A phenylalanine at the end of a helix is the most distinctive residue of this site on large ribosomal subunit protein uL22 from Bacillota. The binder is an antibody Fv, and loops from both its heavy and light chains gather around that residue. All structures and changes in binding described here come from computation, and none is an experimental observation.

The target sequence is: MATRSKEKAAARKANADKRPQAHAKYIRISPRKVKIVIDLIRGKSVDEAAAILQFTPKAASPVVLKVLNSAIANAVNNQELNRDNLYVAEVYANPGPTLKRYVARSRGSASPMLKRTSHISVVLDQK

The starting design is: VH: EVTLKESGPALVKPTQTLTLTCTFSGFSERPSYLVLGWIRQPPGKALEWLANILNPEYKRYNPSLKNRLTISKDTSKNQVVLTMTNMDPVDTATYYCARFVQGYIVVWGQGTMVTVSS VL: DIQMTQSPSSLSASVGDRVTITCLASEDIDSLLAWYQQKPGKAPKLLIYAADTLQSGVPSRFSGSGSGTDYTLTISSLQPEDFATYYCQQYYSYPLTFGGGTKVEIK

Here is the predicted structure of the unmutated complex.
Amino acid sequence: MATRSKEKAAARKANADKRPQAHAKYIRISPRKVKIVIDLIRGKSVDEAAAILQFTPKAASPVVLKVLNSAIANAVNNQELNRDNLYVAEVYANPGPTLKRYVARSRGSASPMLKRTSHISVVLDQK
Amino acid sequence: EVTLKESGPALVKPTQTLTLTCTFSGFSERPSYLVLGWIRQPPGKALEWLANILNPEYKRYNPSLKNRLTISKDTSKNQVVLTMTNMDPVDTATYYCARFVQGYIVVWGQGTMVTVSS
Amino acid sequence: DIQMTQSPSSLSASVGDRVTITCLASEDIDSLLAWYQQKPGKAPKLLIYAADTLQSGVPSRFSGSGSGTDYTLTISSLQPEDFATYYCQQYYSYPLTFGGGTKVEIK
């Protein structure tokens, strides 16, 4: 059992995506709204992606830009890659937990409101 | 921090085309990251956004004026150029070059007053 | 297009007064709102972005609040250099649109 567990852990580590990346969890923006923004930058150089995000007046733009900048920093500082060769290889938004908020109603009752959240990921690669 | 300076004519006759040039300098970021554009303000009146540009593929115009506006950016000259056709006296305003971040303006030029009259 | 309705259009106040300016958007703009100060003969200056975030170098007596469609700019203790016209601006979507402005004058 201990030996089998070590072999599974080693296989997961060997198969892990080693491309520079960054993630943001529990973002209070729906996956649909995030997808509008991330679709603009998929496949772009990191310089063009950053510039597009600075051009795009959407709530997700600053959040995605922060994740992109974190991924670039991981590539440059931790893996010593050349920023000029980096591009957005993958970018996606997965559903996070749906949060409940309550709106007060007459006679002390409350109605639930649902707030969707997202987990945003940016994966870079070299050209 | 970027510095912006507008240049262009002070007086334009009705029906003529206005050409305004914004020269940008002093930036710490790559010029390809700079989103630049134009806002105008008639004397004593509110601000009106005209256009902004990142590059030829990413630019936007005020739809009430889009048939009259053309914006271009030349990073080799550090310039953004706005042309506005068929000028009318109601277009009399101060025209500002500006640097945009996600749609809000972080740097304004000093502005250039353009008067449209015969 | 998102219309921005700013109120009041003008107000008179004394140095030391608390001043509040309101900006209403015609639809939810998700706090993507900026405030600018403009003195006569000068270009506007950014005070606040993202509804409540102070731009670097702006005095702490300025604050922003609000969400959805309703936003406010507050000056906690008006100073002589604060007599100016103030504009709100939404950047939720193109076209970018401004409020009509609020002129703050000496009483």

Numbering runs sequentially along each chain and follows no antibody scheme. Binder residues are marked heavy or light, and unmarked residues belong to the target. In the starting design, the phenylalanine, F55, lies against heavy V35, L54, Y58 and R60, while light Y94 forms a hydrogen bond to its backbone. Heavy Y33 rests on D47 and A51, heavy Q102 meets Q54 and P62, and CDR-L1 covers the loop residues K58 and A59. Each variant is made from, and compared with, the best design so far, called the template.

## Heavy L54F

With heavy L54F, predicted affinity falls sharply, and the template is unchanged. The leucine in CDR-H2 fits against A51, I52 and F55, a hydrophobic patch on the target helix. The variant cannot be placed on the target with confidence, so its contacts are unknown. A rigid ring may be too large for the space the leucine fills.

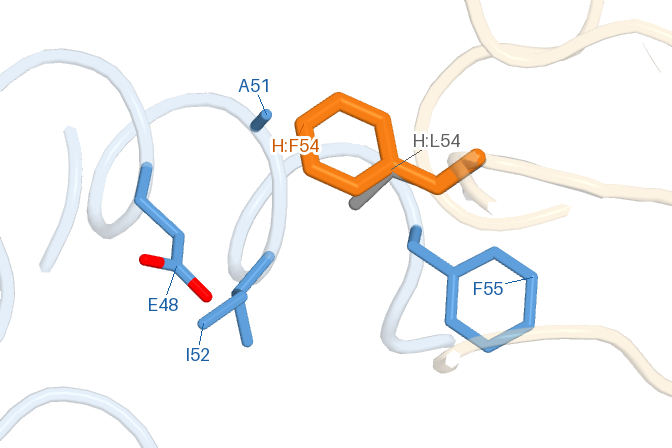
Heavy L54F laid onto the template's pose, with the old side chain in gray, the new one in orange, and target E48, A51, I52 and F55 in blue. The close-ups each come from a single predicted structure, whose polar contacts are dashed; the text follows the consensus of the predictions, so the two can differ.

## Light Y91H

Light Y91H produces a large rise in predicted affinity and becomes the template. Both tyrosine and histidine at this CDR-L3 position only graze P57, so direct contacts do not explain the gain. The smaller, polar ring may sit better among the surrounding antibody loops.

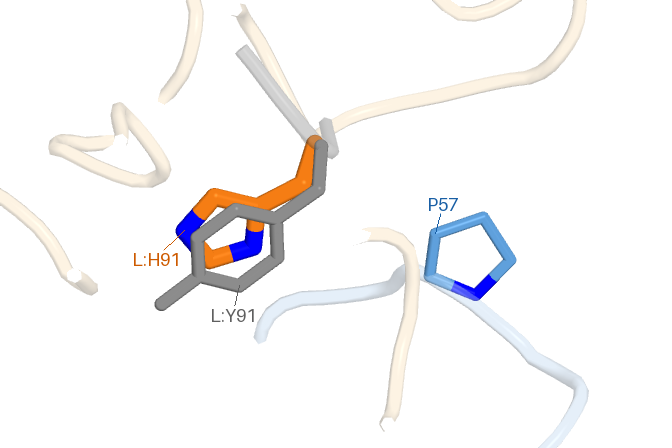
Light Y91H beside target P57.

## Light H91F

Predicted affinity falls with light H91F, so the histidine stays. Phenylalanine makes the same marginal contact with P57, but elsewhere heavy Q102 stops packing against Q54. Both six-membered rings thus fare worse than histidine, and the lost contact suggests that this light-chain position influences how CDR-H3 sits.

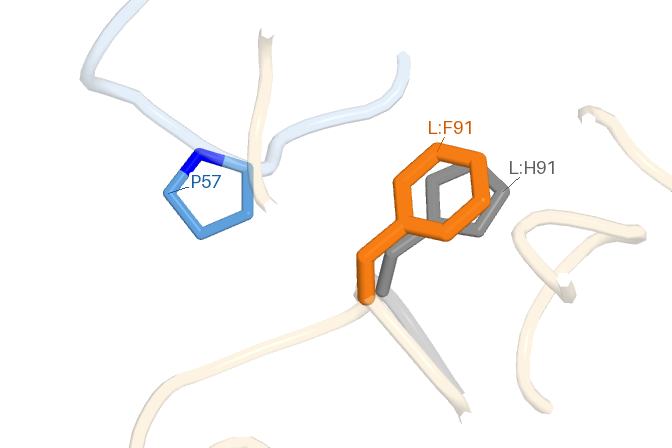
Light H91F near target P57.

## Heavy E57D

Heavy E57D leaves predicted affinity about the same and is not kept. The glutamate in CDR-H2 lies close to E48, another negative charge, whereas the shorter aspartate has no lasting contact with the target. Light D30 also gains a salt bridge to K33. Both changes look favorable, but charge interactions at the edge of an interface are often screened by water, which may be why neither registers.

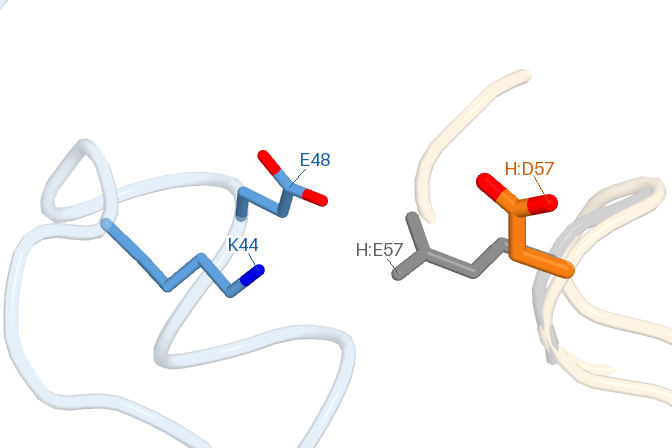
Heavy E57D with target K44 and E48.

## Heavy L54Y

A steep fall in predicted affinity follows heavy L54Y, and the leucine is retained. Tyrosine still touches A51 and F55, but it exchanges the hydrophobic I52 for the charged E48. Since phenylalanine also does badly here, the likely problem is the size and shape of the ring more than the hydroxyl. This patch appears to suit a compact aliphatic side chain.

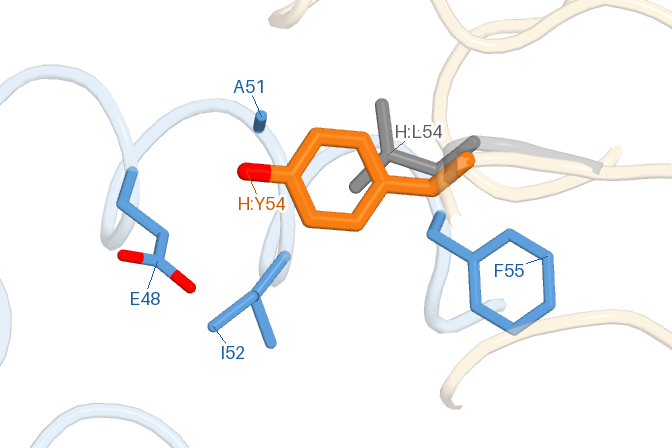
Heavy L54Y among target E48, A51, I52 and F55.

## Heavy E29Y

Predicted affinity holds steady with heavy E29Y, and the template stands. Neither residue at this CDR-H1 position keeps any contact with the target. Exchanging a charge for an aromatic ring is a large chemical change, but it apparently happens too far from the interface to matter.

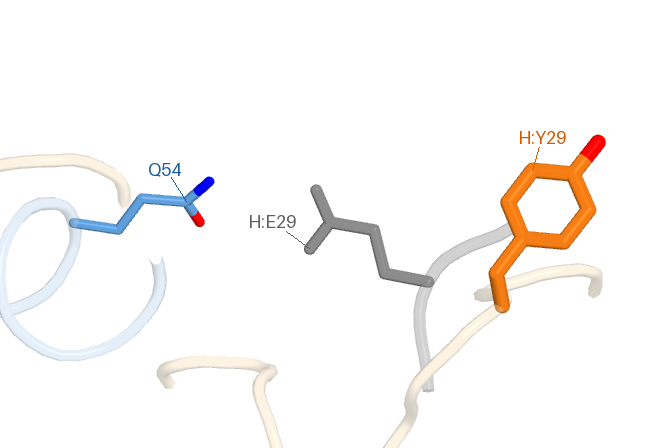
Heavy E29Y, shown with target Q54.

## Heavy Y33F

Heavy Y33F makes no clear difference to predicted affinity and is set aside. Either ring in CDR-H1 lies against D47 and A51, which suggests that the hydroxyl adds little. A salt bridge also appears between heavy R30 and target D84, without a net benefit.

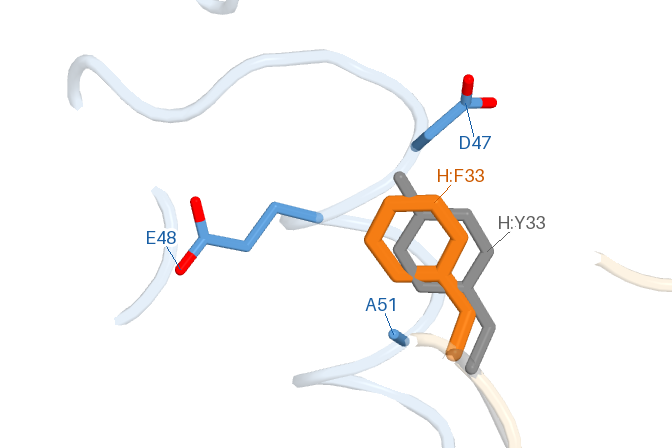
Heavy Y33F next to target D47, E48 and A51.

## Heavy R99Y

With heavy R99Y, predicted affinity is essentially unchanged, and the arginine remains. Sitting at the base of CDR-H3, it only brushes Q54, and the tyrosine makes no persistent contact at all. There seems to be little interaction here to lose.

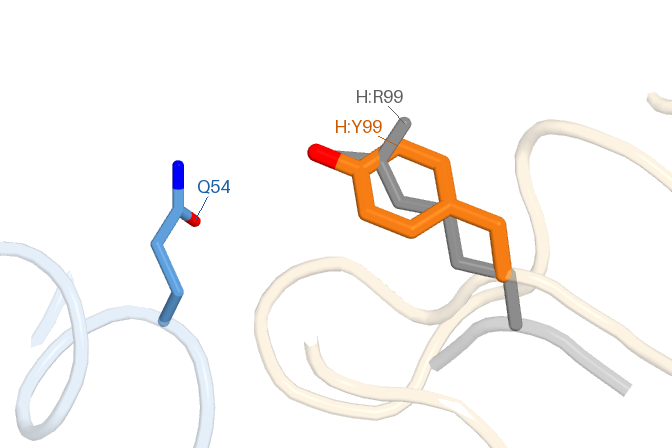
Heavy R99Y and target Q54.

## Light Y94T

Predicted affinity falls with light Y94T, which is not carried forward. The tyrosine in CDR-L3 does two jobs, forming a hydrogen bond to the F55 backbone and laying its ring against F55 and P57. Threonine also has a hydroxyl, but seems too short to reach, and it keeps none of these contacts. Heavy R60 picks up a hydrogen bond to the F55 backbone, which evidently does not make up the loss.

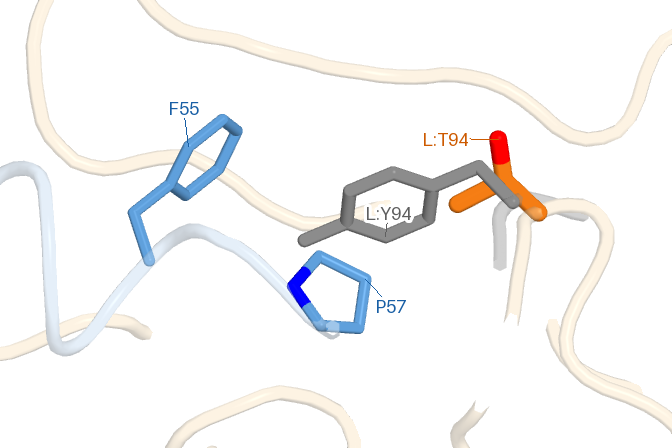
Light Y94T facing target F55 and P57.

## Light Y92N

Predicted affinity rises with light Y92N, and the substitution joins light H91 in the template. The tyrosine in CDR-L3 only skims P57 and K58, whereas the asparagine variant has a hydrogen bond from the backbone at this position to K58. Salt bridges also form from heavy R30 to target D84 and from light D30 to target K33. Each has appeared before without benefit, so a likelier explanation is that the smaller side chain lets the loop settle against the target.

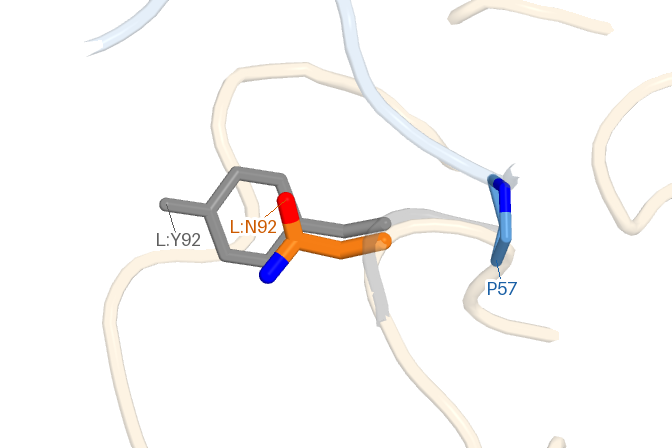
Light Y92N beside target P57.

## Light H91I

Light H91I causes a large fall in predicted affinity and is dropped. Isoleucine packs against P57, where histidine makes only glancing contact with P57 and K58, but heavy V35 loses its contact with Q54. As with phenylalanine, replacing the histidine disturbs a heavy-chain contact with that residue. The small polar ring may help keep the two chains aligned on the target, a role that closer local packing does not replace.

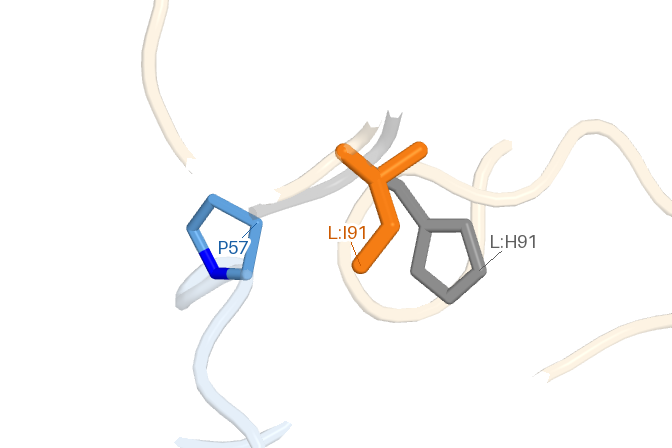
Light H91I with target P57.

## Heavy Q102V

With heavy Q102V, predicted affinity falls, and the template keeps its glutamine. This CDR-H3 residue forms a hydrogen bond to the L53 backbone and lies against Q54, S61 and P62. Valine preserves a separate, backbone-to-backbone hydrogen bond with Q54, but loses the bond to L53 and packs only against P62. Its short, branched side chain probably leaves much of this recess empty.

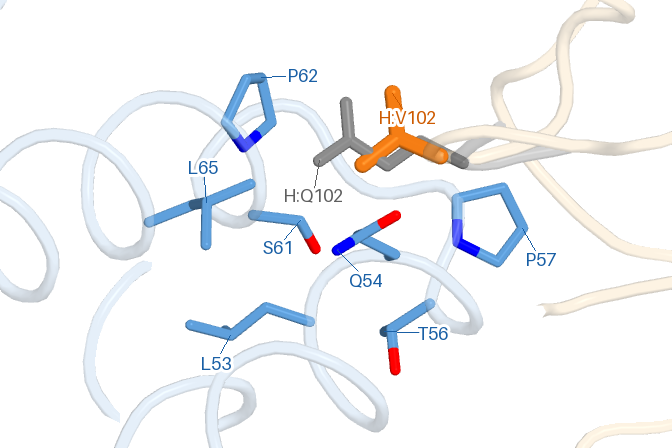
Heavy Q102V among target L53, Q54, S61, P62 and L65.

## Heavy R99H

Heavy R99H has no appreciable effect on predicted affinity and is not adopted. The arginine's faint contact with Q54 disappears, and histidine forms nothing stable in its place. The result matches that of tyrosine, suggesting that the positive charge is dispensable here.

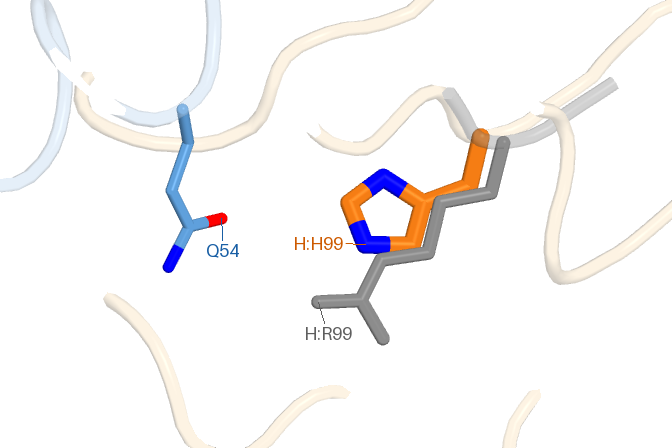
Heavy R99H, shown with target Q54.

## Heavy R30N

Predicted affinity stays level with heavy R30N, so the template is unaltered. The arginine in CDR-H1 forms salt bridges to both D47 and D84 in this template, and asparagine has no stable contact with the target. These bridges come and go as other positions change, which suggests a mobile side chain whose pairing barely repays the cost of shedding water.

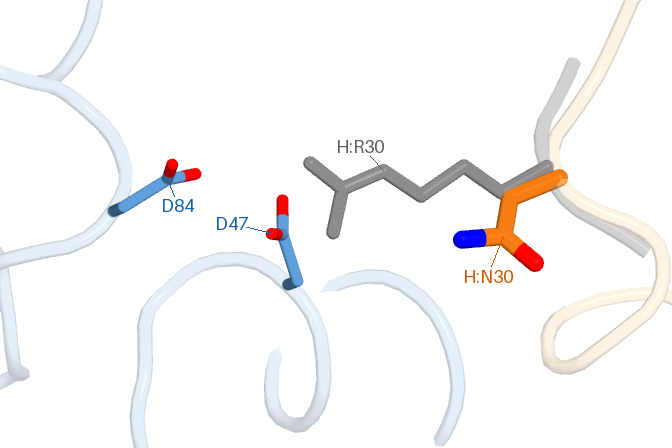
Heavy R30N with target D47 and D84.

## Heavy Q102F

Heavy Q102F brings a rise in predicted affinity and is carried into the template. Phenylalanine gives up the hydrogen bond to L53 but keeps the backbone pairing with Q54. It still lies against Q54, S61 and P62, and now packs against L53 and L65 as well. Elsewhere, heavy R30 loses its bridge to D47. The order of valine, glutamine and phenylalanine suggests that hydrophobicity pays here only when the side chain is large enough to reach the two leucines.

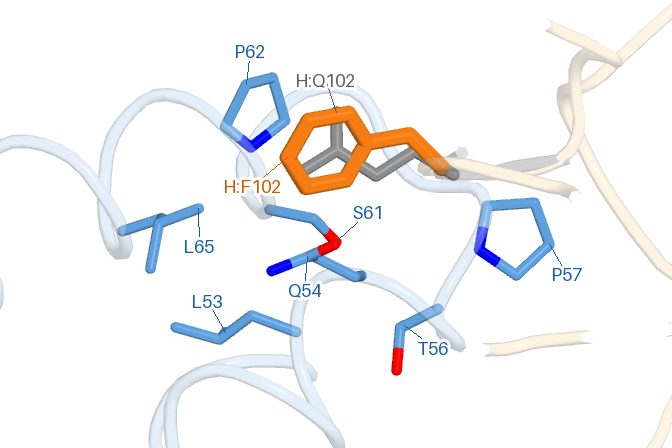
Heavy Q102F among target L53, Q54, S61, P62 and L65.

## Heavy Y33F on the updated template

Tried again, heavy Y33F leaves predicted affinity much as it was, and the tyrosine stays. The ring contacts D47 and A51 with or without its hydroxyl, so the intervening changes in CDR-L3 and CDR-H3 do not appear to alter what this position tolerates.

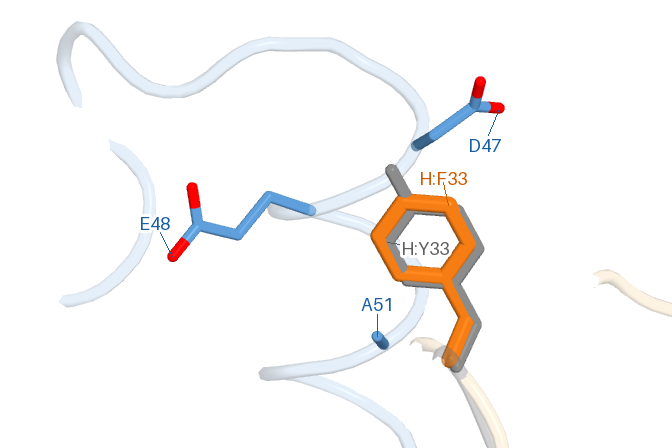
Heavy Y33F alongside target D47, E48 and A51.

## Heavy K59I

Heavy K59I is neutral for predicted affinity and is not retained. Lysine and isoleucine alike make only slight contact with F55. Both neighbors in CDR-H2, heavy Y58 and R60, press against that residue, so the side chain between them probably points mostly away.

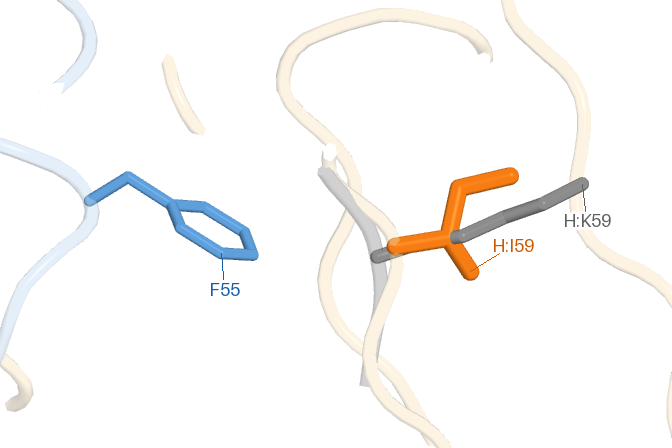
Heavy K59I near target F55.

## The final design and what the site favors

The best design carries light Y91H/Y92N and heavy Q102F. Its predicted affinity is far above that of the starting design, and its interface is modelled with confidence.

Its sequence is: VH: EVTLKESGPALVKPTQTLTLTCTFSGFSERPSYLVLGWIRQPPGKALEWLANILNPEYKRYNPSLKNRLTISKDTSKNQVVLTMTNMDPVDTATYYCARFVFGYIVVWGQGTMVTVSS VL: DIQMTQSPSSLSASVGDRVTITCLASEDIDSLLAWYQQKPGKAPKLLIYAADTLQSGVPSRFSGSGSGTDYTLTISSLQPEDFATYYCQQHNSYPLTFGGGTKVEIK

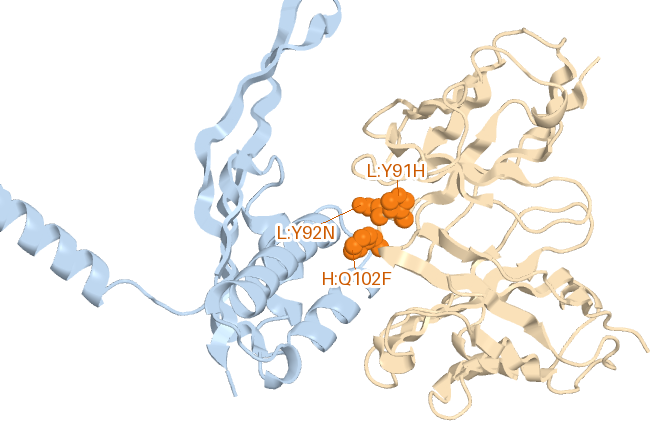
The final complex, with the target in pale blue, the binder in pale orange, and the side chains changed by light Y91H/Y92N and heavy Q102F as orange spheres.

The predictions favor a binder that encloses F55 and matches side-chain size to the hydrophobic surfaces on either side. Against A51, I52 and F55, they prefer leucine at heavy 54 to either aromatic residue tried. Heavy V35, Y58 and R60 also surround F55, although no variant tests them. In the recess lined by L53, P62 and L65, the preference at heavy 102 is for a large aromatic ring, with the backbone paired to Q54, and the short valine is to be avoided.

In CDR-L3, the predictions favor tyrosine at light 94, which reaches both the F55 backbone and P57, and the smaller, polar asparagine at light 92, where the backbone bonds to K58. At light 91 they favor histidine over tyrosine, phenylalanine and isoleucine, even though it hardly touches the target.

The substitutions tried at heavy 29, 30, 57, 59 and 99 make little difference, as does removing the hydroxyl at heavy 33. Predicted affinity for this site appears to depend much more on the fit around the end of the helix and the following loop than on charge pairs at the rim.